Student: The target is a YdhG-like domain-containing protein from Pelagibacterium halotolerans: MMPETIADPAVQKFISNIDDAKKIADIHAIIEMMENHTGKPARLVGTKTIGFGRVKYQYPSGRSGETFITGFAPQKTKFSLHILWYQPDDDPLLAKLGKHKRGKGCLYINRLSDININILDQIIHRSATDLSGRYIVENYGD

The starting antibody Fv, with heavy (HC) and light (LC) chains each numbered sequentially, is: VH: EVQLVESGGGLVQPGGSLRLSCAASGFDFSDSLMHWVRQAPGKGLEWVAYIIPIAGVTSYADSVKGRFTISADTSKNTAYLQMNSLRAEDTAVYYCARSGYIQRNGYWGQGTLVTVSS VL: DIQMTQSPSSLSASVGDRVTITCRASQSDNTFLAWYQQKPGKAPKLLIYSATSLQSGVPSRFSGSRSGTDFTLTISSLQPEDFATYYCQQTNIATLQWTFGQGTKVEIK

Tutor: All the structures and binding outcomes here are predicted rather than measured.

Student: What comes of the first trial, methionine in place of HC Tyr101 and arginine in place of LC Asp29?

Tutor: Predicted affinity decreases, so the starting design remains the reference, our best so far. Methionine keeps the tyrosine's contacts with target Ala25, His28 and Ala29 but stops packing against Glu32. Arginine trades a backbone hydrogen bond with target Ile117 for one to Asp114. Either mutation could be responsible.

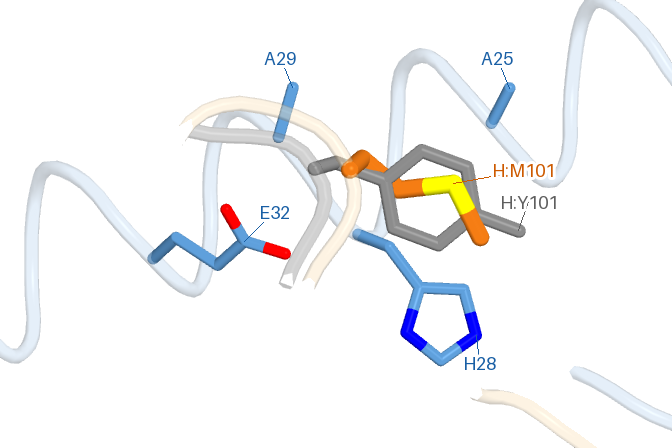
Methionine (orange) in place of HC Tyr101 (gray), with target Ala25, His28, Ala29 and Glu32 (blue). The close-ups each come from a single predicted structure, whose polar contacts are dashed; the discussion ignores those that don't recur across predictions.

Student: And phenylalanine in place of LC Tyr49?

Tutor: It is predicted to bind more tightly and becomes the reference. This framework ring still rests against target Asn36, though without its hydroxyl it loses the hydrogen bond there. LC Asp29 gains one to target Asn116, which may contribute.

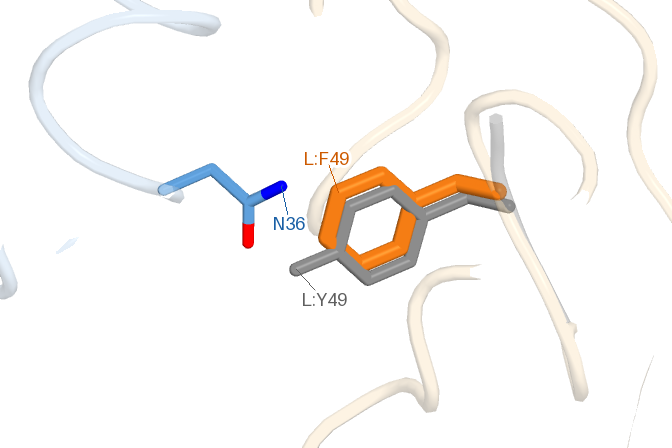
Phenylalanine in place of LC Tyr49, beside target Asn36.

Student: What about leucine in place of HC Ile54?

Tutor: Predicted affinity is about the same, and the reference stands. Neither side chain at this CDR-H2 position touches the target steadily, which probably explains why.

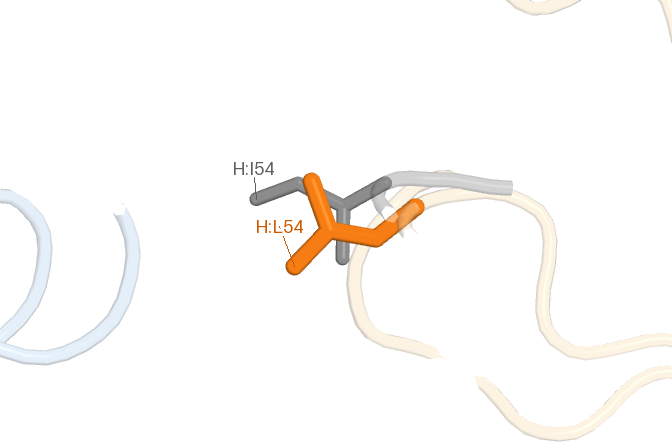
Leucine in place of HC Ile54, with no target residue nearby.

Student: Lysine in place of HC Ile102, with asparagine in place of HC Arg104?

Tutor: That is expected to be a far weaker binder. In the reference CDR-H3, Ile102 lies against target Ala29, Glu32 and Met33, while Arg104 forms a salt bridge with target Glu35. The variant cannot be placed reliably, so I can only infer a cost from charging a largely nonpolar contact, removing an ion pair, or both.

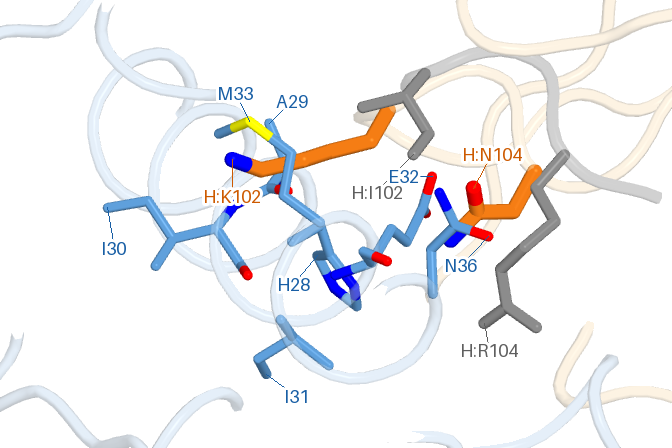
Lysine in place of HC Ile102 and asparagine in place of HC Arg104, overlaid on the reference pose near target Ala29, Glu32 and Met33.

Student: What does glycine in place of HC Arg104 do alone?

Tutor: Predicted affinity decreases sharply. The salt bridge to target Glu35 disappears, and glycine only grazes target Met2. This suggests that the acidic helix surface favors a long, positively charged partner.

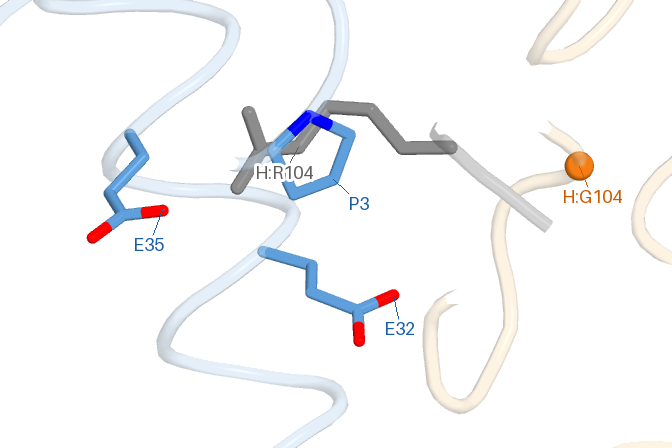
Glycine in place of HC Arg104, with target Pro3, Glu32 and Glu35.

Student: And lysine in place of HC Gly100?

Tutor: It underperforms badly in silico. Lysine packs against target Glu32, which glycine hardly reaches, but other binder residues lose contacts with target Glu4, Ala21 and Ala29. Despite the complementary charge, the added bulk may disturb the loop's fit.

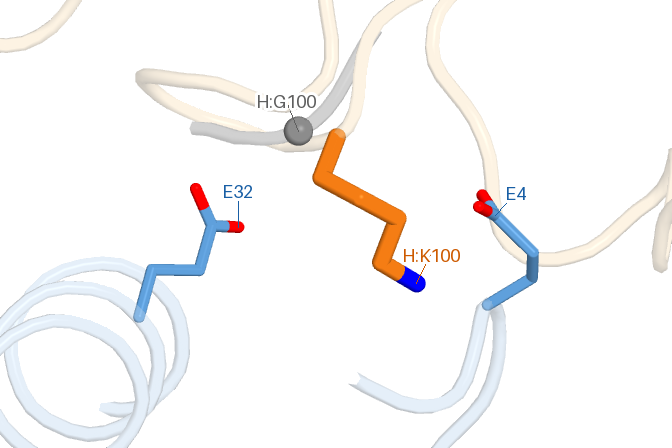
Lysine in place of HC Gly100, with target Glu4 and Glu32.

Student: How about glutamine in place of HC Tyr101 and methionine in place of LC Ile93?

Tutor: The pair is predicted to bind much more weakly. It replaces the ring covering target Ala25, His28 and Ala29, and the branched CDR-L3 side chain against target Leu112. More flexible residues may fit less snugly, but there is no dependable pose to check.

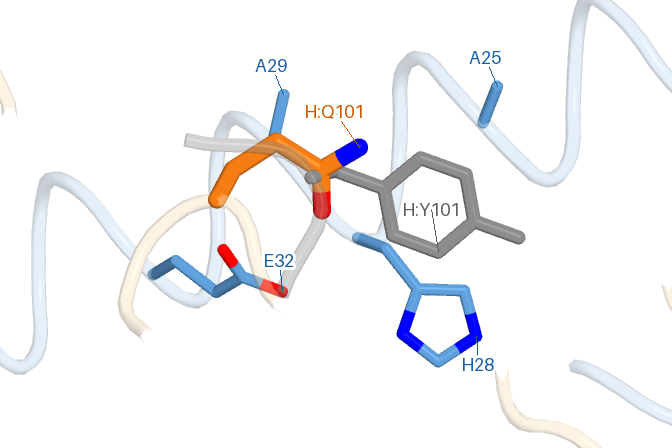
Glutamine in place of HC Tyr101, overlaid on the reference pose with target Ala25, His28, Ala29 and Glu32.

Student: Threonine in place of HC Asp31, plus lysine in place of LC Ser50?

Tutor: Predicted affinity decreases greatly. In the reference, HC Asp31 hydrogen-bonds to target His28, and LC Ser50 brushes target Asp121. The variant's position on the target is uncertain, so contacts cannot explain the drop.

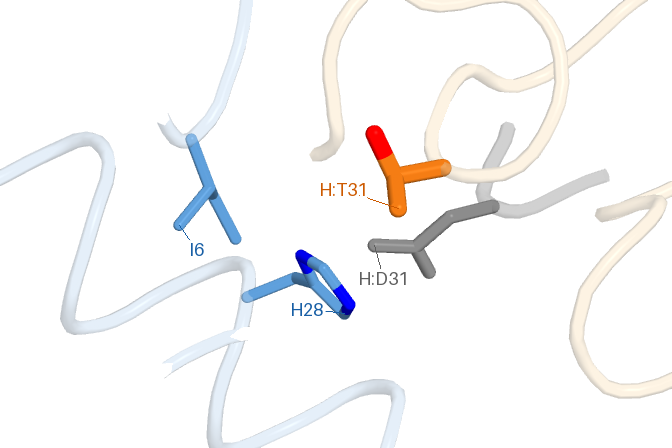
Threonine in place of HC Asp31, with target Ile6 and His28.

Student: What happens with methionine in place of LC Asn30?

Tutor: It performs about equally in silico and is not kept. Asparagine sits against target Ser113, whereas methionine only skims Ser113 and Ile117. This CDR-L1 contact seems to matter little.

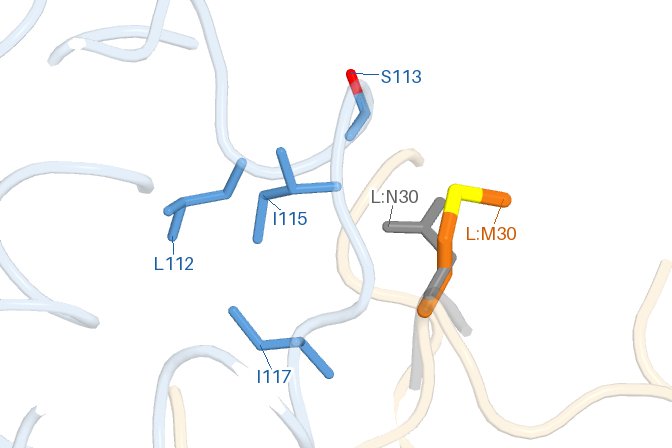
Methionine in place of LC Asn30, with target Leu112, Ser113, Ile115 and Ile117.

Student: And phenylalanine in place of HC Asn105?

Tutor: It is expected to be a weaker binder. Asparagine lightly touches target Pro3 and Glu4, but phenylalanine finds no steady partner. The pose shifts, gaining hydrogen bonds to target Gln12 and Glu35 while losing contacts with Glu4, Thr5 and His28. Perhaps the ring is too large for the original arrangement.

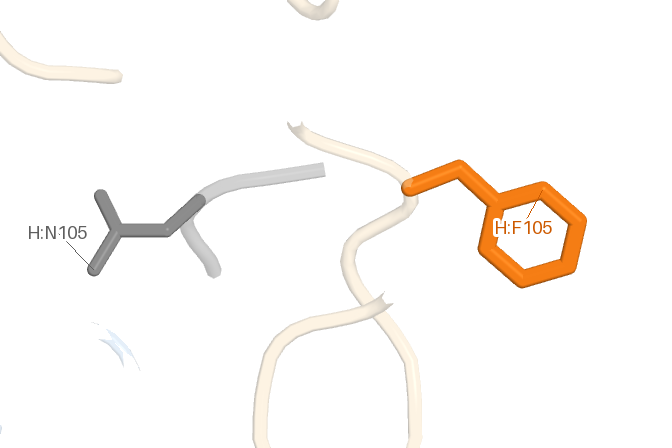
Phenylalanine in place of HC Asn105, with the reference overlaid on the new pose and no target residue nearby.

Student: What of leucine in place of HC Arg98 and aspartate in place of LC Asn30?

Tutor: This variant underperforms in silico. Leucine meets target Pro3 but cannot make arginine's hydrogen bond to the Glu4 backbone, and contacts with target Thr5 and His28 also go. Aspartate touches target Ser113 only lightly. Since LC position 30 tolerates methionine, I suspect the HC mutation, but this trial does not isolate it.

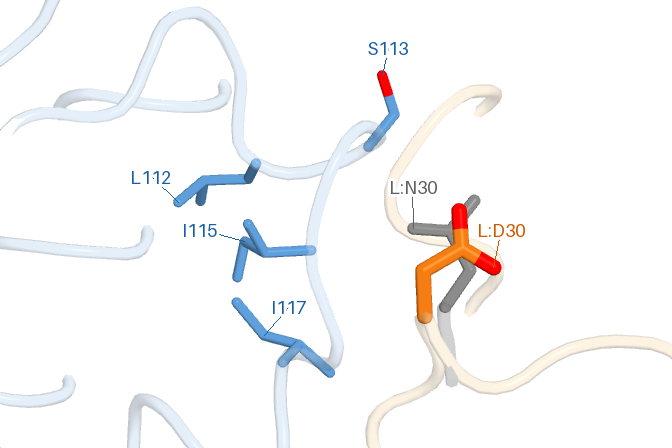
Aspartate in place of LC Asn30, with target Leu112, Ser113, Ile115 and Ile117.

Student: Methionine in place of HC Ile102, with tyrosine back in place of LC Phe49?

Tutor: Predicted affinity decreases steeply. The tyrosine undoes the earlier gain beside target Asn36, and methionine may fit target Ala29 and Met33 less well than branched isoleucine. With no trustworthy pose, that remains conjecture.

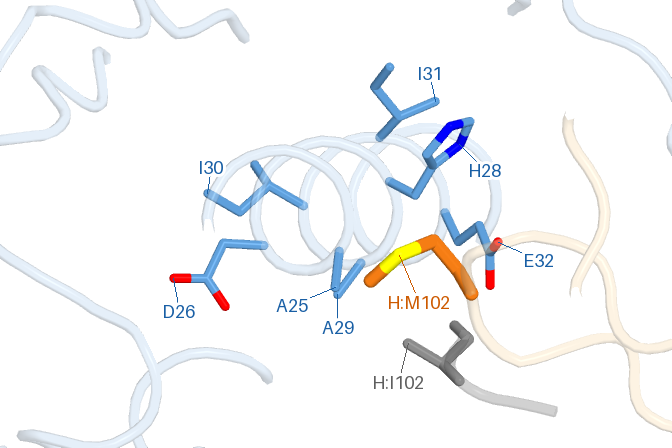
Methionine in place of HC Ile102, overlaid on the reference pose near target Ala25, His28, Ala29 and Glu32.

Student: How about serine in place of HC Asp31 and glycine in place of HC Gln103?

Tutor: This design outperforms the reference in silico and replaces it. Serine gives up the hydrogen bond to target His28, and glycine loses a faint contact with target Glu32. However, HC Arg104 now forms salt bridges with both Glu32 and Glu35 of the target. Glycine may let the loop position its neighbor better, though neither mutation can be credited alone.

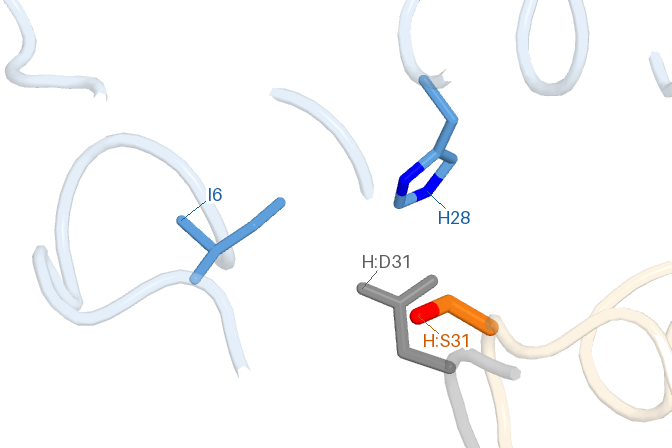
Serine in place of HC Asp31, with target Ile6 and His28.

Student: Threonine in place of HC Asp28, with phenylalanine in place of HC Tyr101?

Tutor: Predicted affinity hardly moves, so neither is carried forward. Threonine lies against target Thr5 as aspartate does. Phenylalanine preserves the packing on target Ala25, His28 and Ala29, and its backbone still hydrogen-bonds to Glu32.

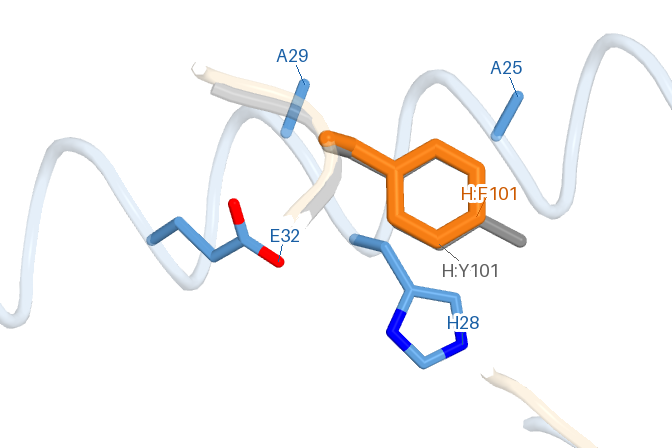
Phenylalanine in place of HC Tyr101, with target Ala25, His28, Ala29 and Glu32.

Student: And phenylalanine in place of HC Tyr101 by itself?

Tutor: It is predicted to bind about as tightly, leaving the reference unchanged. The same contacts persist, so the hydroxyl appears dispensable.

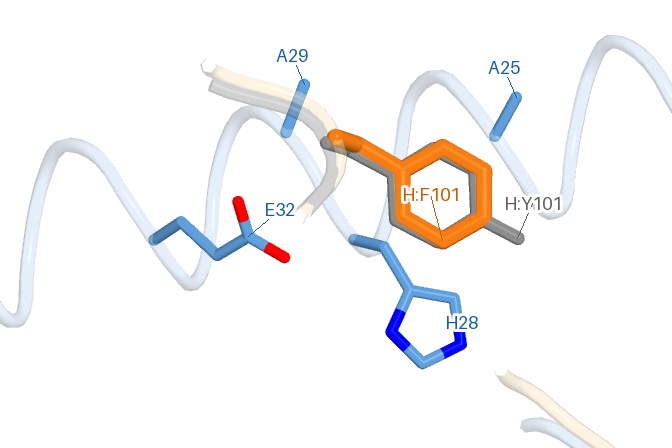
Phenylalanine in place of HC Tyr101, beside target Ala25, His28, Ala29 and Glu32.

Student: What about leucine in place of HC Arg104?

Tutor: It is expected to be a much weaker binder. Leucine still touches target Glu32, but both salt bridges vanish, and HC Tyr107 loses its hold on target Glu4. Together with the glycine trial at this position, that suggests nonpolar bulk cannot substitute for arginine's charge and reach.

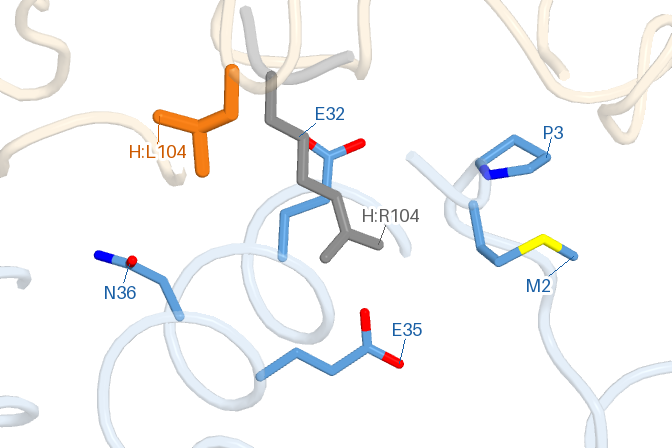
Leucine in place of HC Arg104, with target Met2, Glu32 and Glu35.

Student: Serine in place of HC Tyr101, with tyrosine in place of LC Asp29?

Tutor: Predicted affinity decreases by a wide margin. The antibody adopts a different pose, where serine merely grazes target Glu35 and the ring's packing on the helix is gone. The new tyrosine brushes target Asn118 and lacks aspartate's hydrogen bond to Asn116. Either loss could drive the rearrangement.

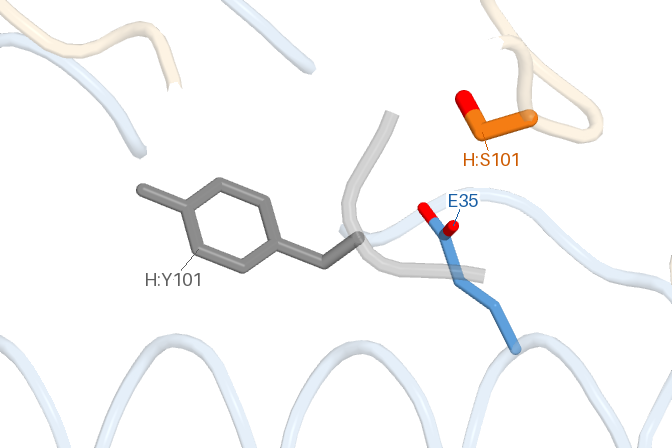
Serine in place of HC Tyr101 near target Glu35, with the reference overlaid on the new pose.

Student: Which design is best overall?

Tutor: The one with phenylalanine in place of LC Tyr49, serine in place of HC Asp31 and glycine in place of HC Gln103. It is predicted to bind more tightly than the start, with a confidently modelled interface. Its sequence is: VH: EVQLVESGGGLVQPGGSLRLSCAASGFDFSSSLMHWVRQAPGKGLEWVAYIIPIAGVTSYADSVKGRFTISADTSKNTAYLQMNSLRAEDTAVYYCARSGYIGRNGYWGQGTLVTVSS VL: DIQMTQSPSSLSASVGDRVTITCRASQSDNTFLAWYQQKPGKAPKLLIFSATSLQSGVPSRFSGSRSGTDFTLTISSLQPEDFATYYCQQTNIATLQWTFGQGTKVEIK

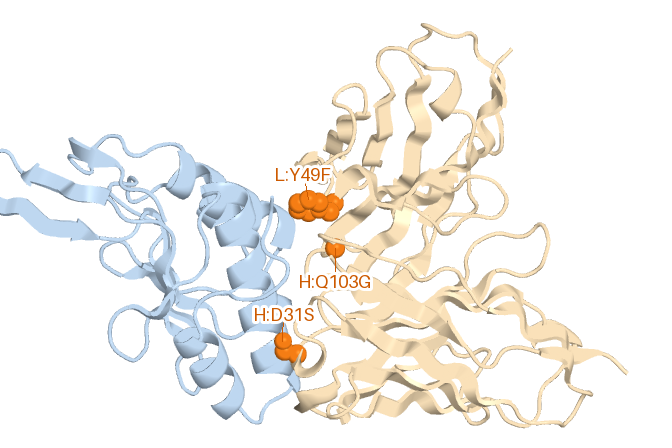
The final complex, with the target pale blue, the binder pale orange and side chains that differ from the start as orange spheres.

Student: So what does this target want from a binder?

Tutor: The predictions favor a CDR-H3 that matches the target helix in shape and charge. The clearest preference is for arginine at HC 104, facing target Glu32 and Glu35. Tyrosine or phenylalanine at HC 101 covers target Ala25, His28 and Ala29, and isoleucine at HC 102 meets target Ala29 and Met33, although the evidence against other residues at both comes from paired mutations.

Around that core, they favor phenylalanine at LC 49 against target Asn36, HC Ser31 together with Gly103, and probably HC Arg98 at target Glu4. HC 28, HC 54 and LC 30 each tolerate a substitution. The predictions argue against removing the charge at HC 104, or introducing bulk such as lysine at HC 100 or phenylalanine at HC 105.